Designing a minibinder for an arginase family protein

How can a small protein hold a surface that mixes backbone hydrogen-bonding groups, greasy side chains and charges of both signs? Polar groups that give up water need new partners, and nonpolar ones need a close fit. An arginase family protein from Kribbella sancticallisti poses this problem for a 73-residue minibinder. Every structure and outcome here comes from computation, and none is a laboratory measurement.

Target sequence: DVRALAGDVPLVEPGDVLVLGDADGPRRQLAGAAEASIAIPDARVFDASAIRAAGVEMVADRMAALIERENMPFWLHLDIDVVDGSVMPAVSFPVSGGLDWGELDVLLRPIGRDHRLAGVSLAGLNVDRDPGREYTAQVAEVLTSLLA

Starting binder: PDRIIKLRFEAKDGSVRVYILRLRDDGGLSAYPDDDDNDDPRSIPPPGDDDTDAEETLLDIAREILRNLRERR

Folding the sequences together gives this model.
Amino acid sequence: DVRALAGDVPLVEPGDVLVLGDADGPRRQLAGAAEASIAIPDARVFDASAIRAAGVEMVADRMAALIERENMPFWLHLDIDVVDGSVMPAVSFPVSGGLDWGELDVLLRPIGRDHRLAGVSLAGLNVDRDPGREYTAQVAEVLTSLLA
Amino acid sequence: PDRIIKLRFEAKDGSVRVYILRLRDDGGLSAYPDDDDNDDPRSIPPPGDDDTDAEETLLDIAREILRNLRERR
């Protein structure tokens, strides 16, 4: 029985959540401050800065490799403020240096097709900052990619 | 199996609205509020605000998703 072998059995599993964007919210929600990095390790967080530094294709490859290595059901947490504030202003805290919609689609399409994706949470949309609901259509396109 | 999306919307008063979109095996899409959220230490009392904008946003998202999925077929 693998669980009887203390050295190899992960008694505390890494978080089963993959994060695109800010991880503070989901870490607080899942584990509280003292255990936040255990629940969602830094290796599972890809914010806009990291994506800009490595490039969208490299990050997509890293996410795919991570999903394959873990080989377990996972949730995607997508904070929509990973998209640049000039492209997606309907958020509470717009960021500089974020993605455009095409770049986000590159990241999301393989994830949505992966059978291990158990669910998605999308955060960050500020409905009071989208009075014409024009950014609602963009969010729907993003979610469609994750449902295909 | 059904595919589940949780949507967490923010409003200017700091309140949070959480909704669930569920794509069923039959191709239908259910959209409803997630009433079972636990107390959040940062939550404030619900505002007296109108939830219509968040609900209309949810319905617009749901309609557009269904339209997009139909067109991809």

In the starting model, the binder's first strand pairs with the target's backbone from Val120 to Val127, while its helix lies against the target from Arg133 to Leu147. Each trial makes one swap in the working design, the best so far, and is compared with it.

1. Leu23, on the binder's second strand, rests against target Leu147. What follows from swapping Leu23 to Tyr? Predicted binding is unchanged, and leucine stays. The tyrosine hydrogen-bonds to the backbone of Leu147, but the pose shifts. Binder Lys6 gains a backbone pairing with target Ala118, while binder Ile4 and Ile5 lose target Val120 and Leu143, respectively. The gains and losses appear to cancel.

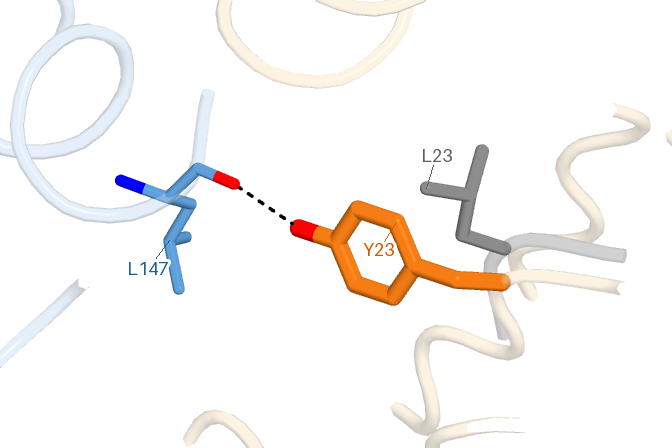
Leu23 to Tyr near target Leu147, with the earlier binder superimposed; close-ups show the old side chain in gray, the new in orange and target residues in blue. Dashes in these pictures mark polar contacts in a single prediction; a bond that most other predictions lack is treated as absent in the text.

2. Binder Leu7 sits on the first strand, touching target Leu122. How does Leu7 to Met fare? The two are about level by the score, so the swap is dropped. Methionine touches target Leu143 instead, and binder Ile61 picks up target Val139. One flexible, nonpolar side chain seems able to stand in for another here.

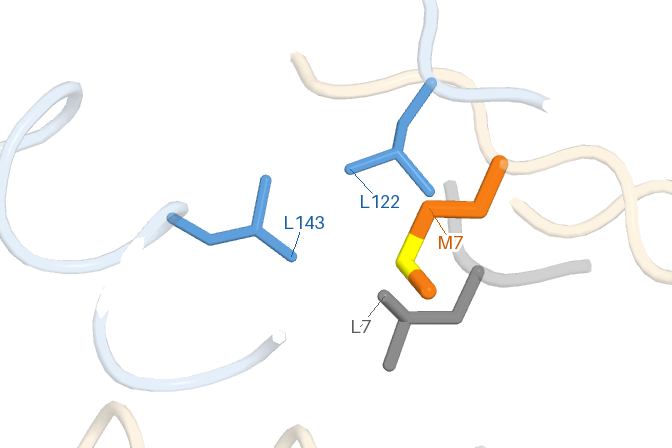
Leu7 to Met, with target Leu122 and Leu143.

3. Glu10, on the same binder strand, hydrogen-bonds to target Ser92, lies against Asn126 and pairs its backbone with Leu125 and Val127. What does reversing its charge, Glu10 to Arg, do? The swap is predicted to boost binding and enters the working design. Arginine keeps the pairing and the Asn126 contact, though this model lacks the Ser92 bond. Binder Lys12 trades a backbone bond to target Asp128 for contact with Val127, and binder Thr57 gains a hydrogen bond to target Arg133. Binder Asp53 also no longer crowds the like-charged Asp128, so reduced repulsion around that acidic residue may explain the gain.

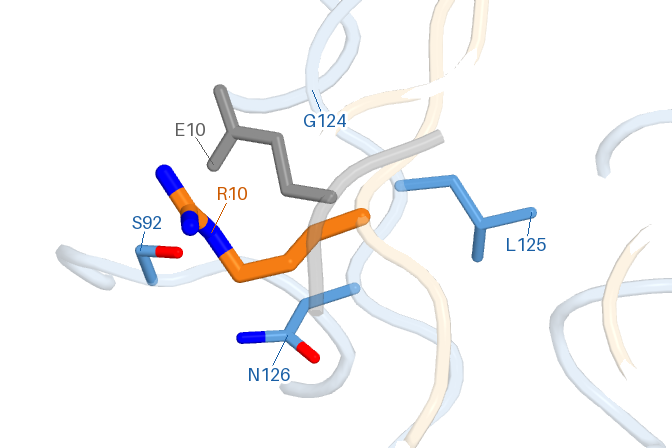
Glu10 to Arg, with target Ser92, Gly124, Leu125 and Asn126.

4. The ring of binder Phe9, next along the strand, covers target Leu125 and Val127. What is the effect of Phe9 to Ile? Predicted binding stays about the same, and phenylalanine is retained. Isoleucine only grazes those two residues. Binder Asp53 settles against Val127, while binder Thr57 loses its bond to target Arg133. Full coverage of this patch seems dispensable, perhaps because the strand stays paired.

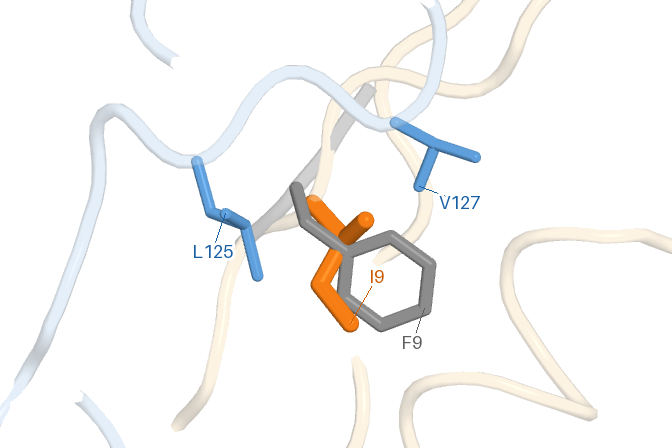
Phe9 to Ile, with target Leu125 and Val127.

5. With binder Phe9 still over target Leu125 and Val127, what about Phe9 to Trp? This is predicted to diminish binding greatly and is rejected. The pose shifts, and tryptophan finds no lasting contact. Binder Arg10 loses its pairing with Leu125 and Val127 and its contact with target Asn126, although binder Arg72 gains a salt bridge to target Glu141. The double ring is probably too bulky for a space that accepts phenylalanine or isoleucine, and pries this end of the strand loose.

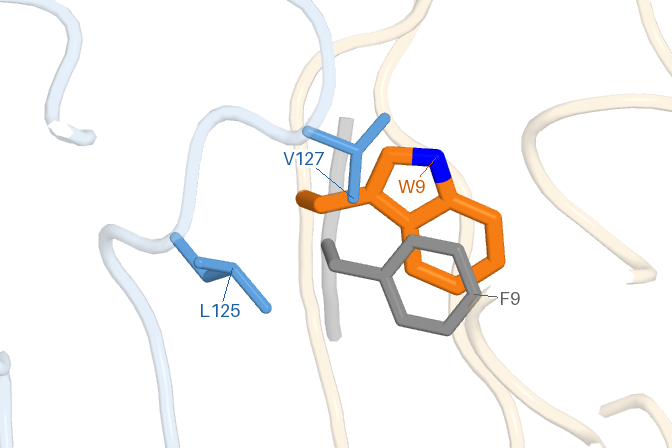
Phe9 to Trp, with target Leu125 and Val127.

6. Binder Leu7 still leans on target Leu122. How does Leu7 to Tyr compare? It is far inferior by the score, so leucine remains. The prediction cannot place the binder with confidence, leaving no new contacts to trust. Since methionine is tolerated, a plausible reading is that a rigid ring tipped with a hydroxyl fits poorly in these greasy surroundings.

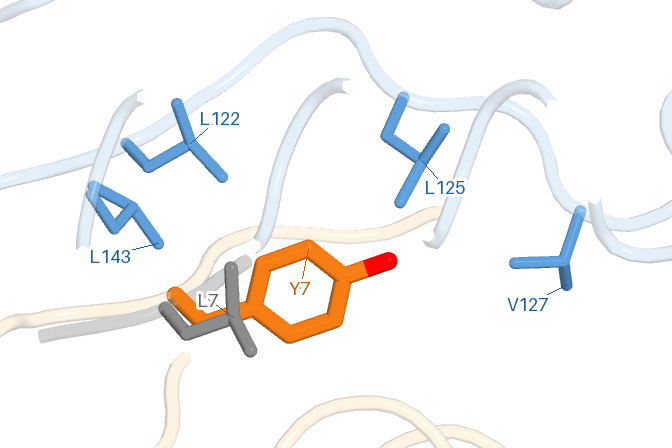
Leu7 to Tyr, with target Leu122, Leu125, Val127 and Leu143.

7. Asp53, on the binder's helix, just brushes target Val127. What happens when Asp53 to Asn removes its charge? The variant is predicted to bind much more weakly and is discarded. Asparagine nevertheless sits against Val127 and hydrogen-bonds to target Asp128 and Arg133. Binder Arg8 gains a bond to target Gln29, and binder Lys12 leaves Val127. These contacts do not explain so large a drop, though lost attraction to the positive Arg133 may contribute.

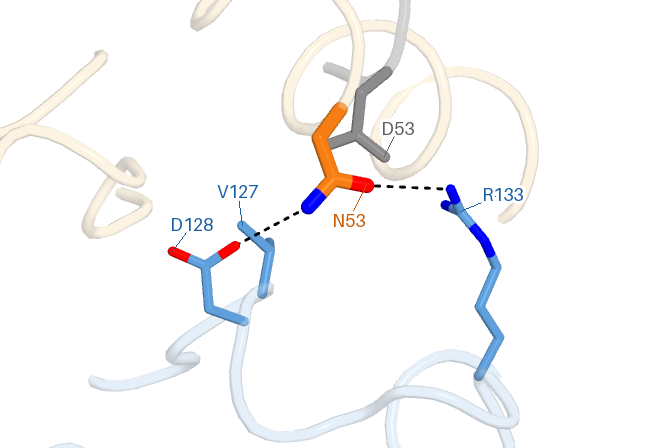
Asp53 to Asn, with target Val127, Asp128 and Arg133.

8. Binder Arg8, in the first strand, pairs its backbone with target Leu122 and touches Ala123. What comes of Arg8 to Glu? Predicted binding is essentially unchanged, and the working design keeps arginine. Glutamate makes the same contacts despite its opposite charge, which suggests that this position contributes mainly through its backbone.

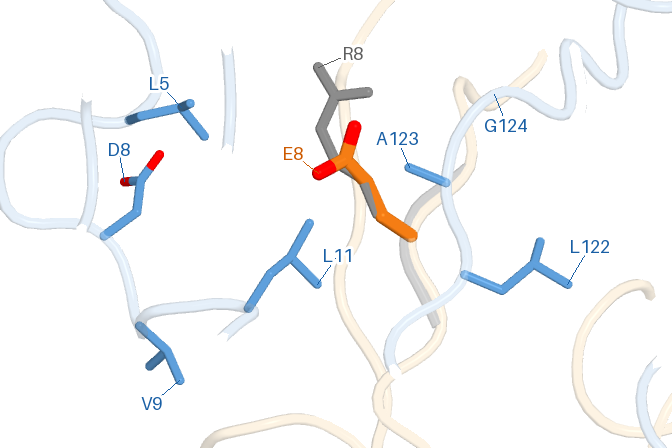
Arg8 to Glu, with target residues including Leu122, Ala123 and Gly124.

9. Binder Arg8 again starts out against target Leu122 and Ala123. Does Arg8 to Lys, which keeps the charge, change anything? It is expected neither to help nor to hurt, and is not adopted. Lysine preserves both the pairing and the Ala123 contact. All three side chains begin with a run of methylene groups, which is probably all that the small alanine needs.

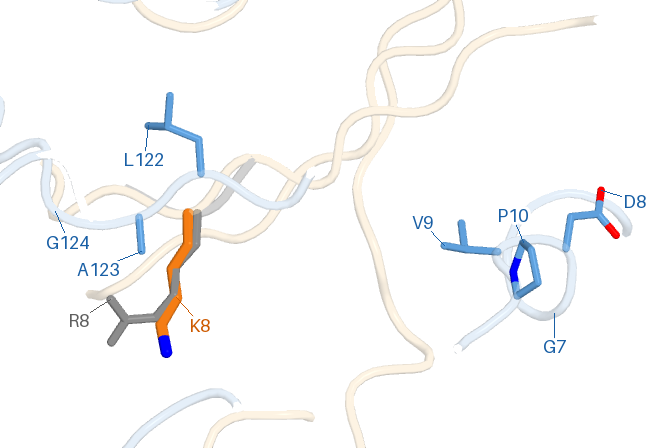
Arg8 to Lys, with target residues including Leu122, Ala123 and Gly124.

10. Glu64, on the binder's helix, meets target Ala140 and lies near the like-charged Glu141. What is the net effect of Glu64 to Ala? The score is about the same, so glutamate stays. Alanine removes the charge conflict but hardly reaches Ala140. Either the relief offsets the lost packing, or neither matters much.

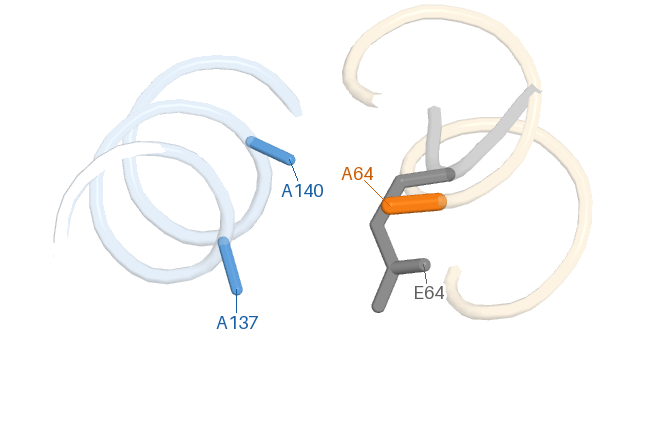
Glu64 to Ala, with target Ala137 and Ala140.

11. Binder Arg3, early in the first strand, lies against target Leu147 and hydrogen-bonds to the backbone of Leu146. Where does Arg3 to Gln lead? Predicted binding is improved, and Gln3 joins Arg10 in the working design. Glutamine touches Leu147 and target Ala148, bonding to the latter's backbone. Binder Arg72 exchanges its packing against target Thr144 for hydrogen bonds to the backbone of Thr144, Leu147 and Ala148, while binder Ile65 loses Leu147. A shorter, neutral residue may let Arg72 approach the end of the target chain without a competing positive charge.

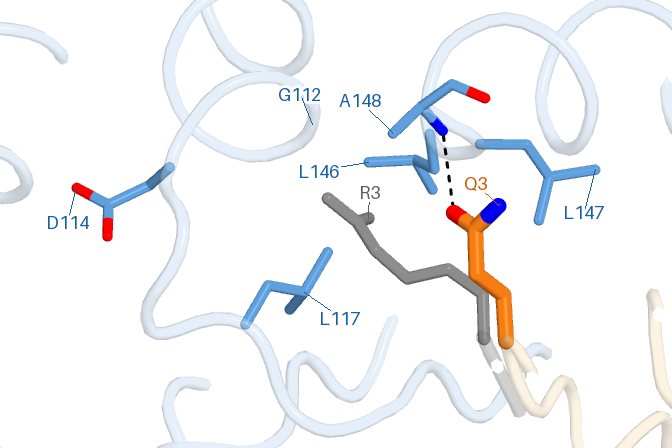
Arg3 to Gln, with target residues including Leu146, Leu147 and Ala148.

12. Binder Arg10 now hydrogen-bonds to target Ser92, besides touching Asn126 and pairing with Leu125 and Val127. With Gln3 in place, what does Arg10 to Glu do? Predicted binding is sharply reduced, so arginine stays. The strand slips out of register: Glu10 pairs with target Leu122 and touches Ala123, binder Lys6 pairs with target Ala118, and binder Gln3 loses target Leu147 and Ala148. Glutamate holds the original register in the starting design, so it does not always force a slip, but both comparisons suggest that arginine suits this position better.

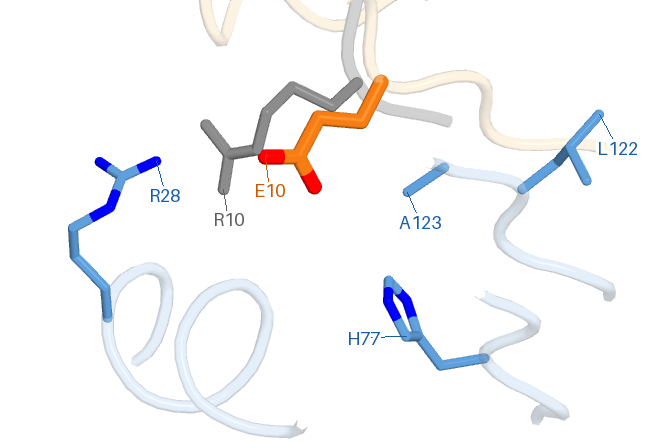
Arg10 to Glu, with the earlier binder superimposed and target Arg28, His77, Leu122 and Ala123.

13. Lys6, in the binder's first strand, pairs with target Val120 and Leu122 and rests on Ser121. How does Lys6 to Arg turn out? Predicted binding holds steady, and the swap is set aside. Arginine keeps these contacts and adds a hydrogen bond to target Gln29. That bond may be worth little because water serves both groups about as well.

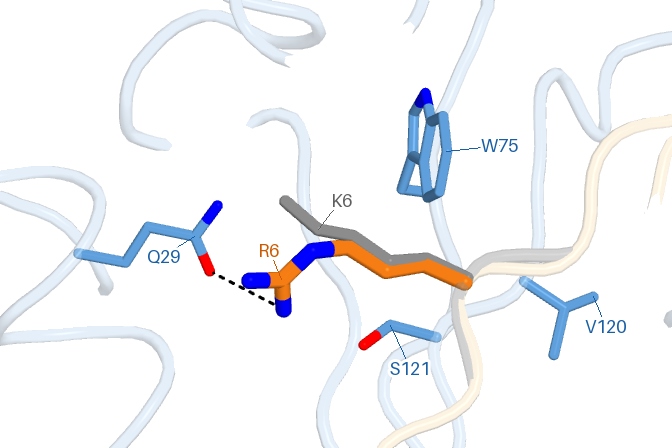
Lys6 to Arg, with target Gln29, Trp75, Val120 and Ser121.

14. In the current working design, binder Asp53 forms a salt bridge with target Arg133. What does Asp53 to Asn do in this setting? It is expected to hurt binding, and aspartate is kept. Asparagine touches target Val127 and hydrogen-bonds to its backbone and to Asp128. Binder Lys12 shifts from Val127 to a backbone bond with Asp128, and binder Thr57 loses its bond to Arg133. As in trial 7, neutral hydrogen bonds seem a poor substitute for a negative charge near that arginine.

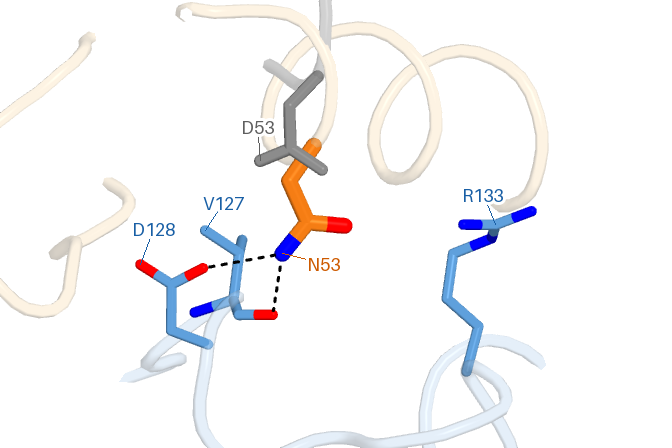
Asp53 to Asn in the Gln3 design, with target Val127, Asp128 and Arg133.

15. Binder Glu64 still touches target Ala140, close to Glu141. What does the shorter acid of Glu64 to Asp bring? Neither version is superior by the score, so the working design stands. Aspartate keeps the Ala140 contact without the close approach to Glu141. Together with the alanine result, this suggests that the repulsion costs little.

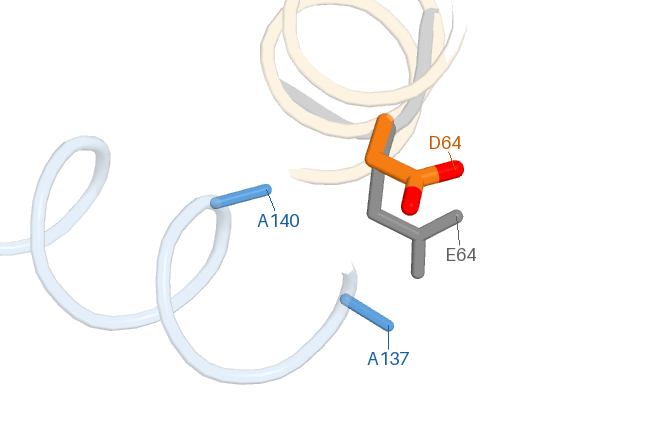
Glu64 to Asp, with target Ala137 and Ala140.

16. Asn38 lies in a binder loop and has no persistent contact with the target. What does Asn38 to Tyr offer? Predicted binding is unchanged, and asparagine remains. Tyrosine finds no stable partner either, presumably because this position is too far from the target.

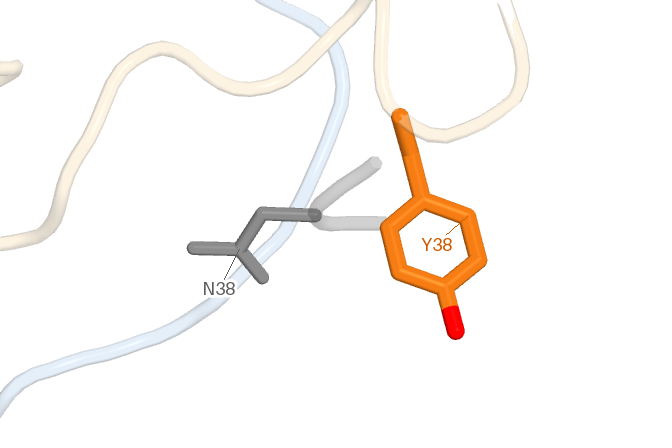
Asn38 to Tyr, with the earlier binder superimposed and no target residue near enough to draw.

The best design overall comes from trial 11 and carries Glu10 to Arg and Arg3 to Gln. It is predicted to bind much more tightly than the starting design, and its interface is modelled with confidence.

Final binder: PDQIIKLRFRAKDGSVRVYILRLRDDGGLSAYPDDDDNDDPRSIPPPGDDDTDAEETLLDIAREILRNLRERR

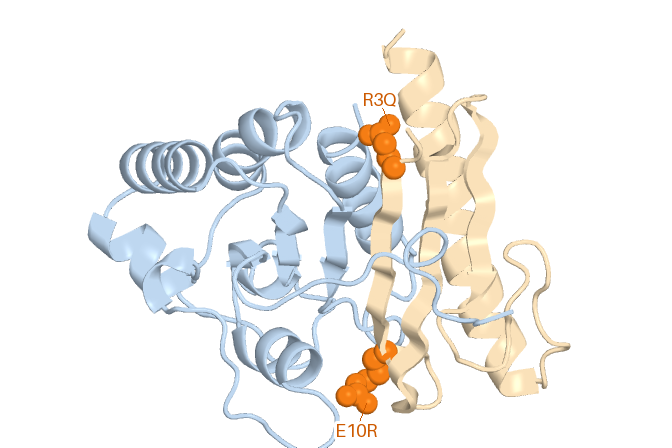
The whole final complex, with the target in pale blue, the binder in pale orange and the side chains that differ from the start as orange spheres.

What does this target want from a binder? The predictions favor a strand held in register, with binder positions 4, 6, 8 and 10 pairing along target Val120 to Val127. They favor leucine or methionine at binder position 7 and phenylalanine or isoleucine at 9, facing the target's greasy side chains. Binder Ile5, Ile61 and Ile65 add nonpolar packing against the target's helix, though none is varied here.

At one end of the interface, the predictions favor Arg10 on the binder near target Ser92 and Asn126, and Asp53 on the binder near target Arg133. At the other, they favor a neutral, polar Gln3, with binder Arg72 bonding to the target's terminal backbone. Binder positions 6, 8, 23, 38 and 64 tolerate the swaps tried. The choices to avoid are tyrosine at 7, tryptophan at 9, glutamate at 10 and asparagine at 53, and an added hydrogen bond alone is no assurance of tighter predicted binding.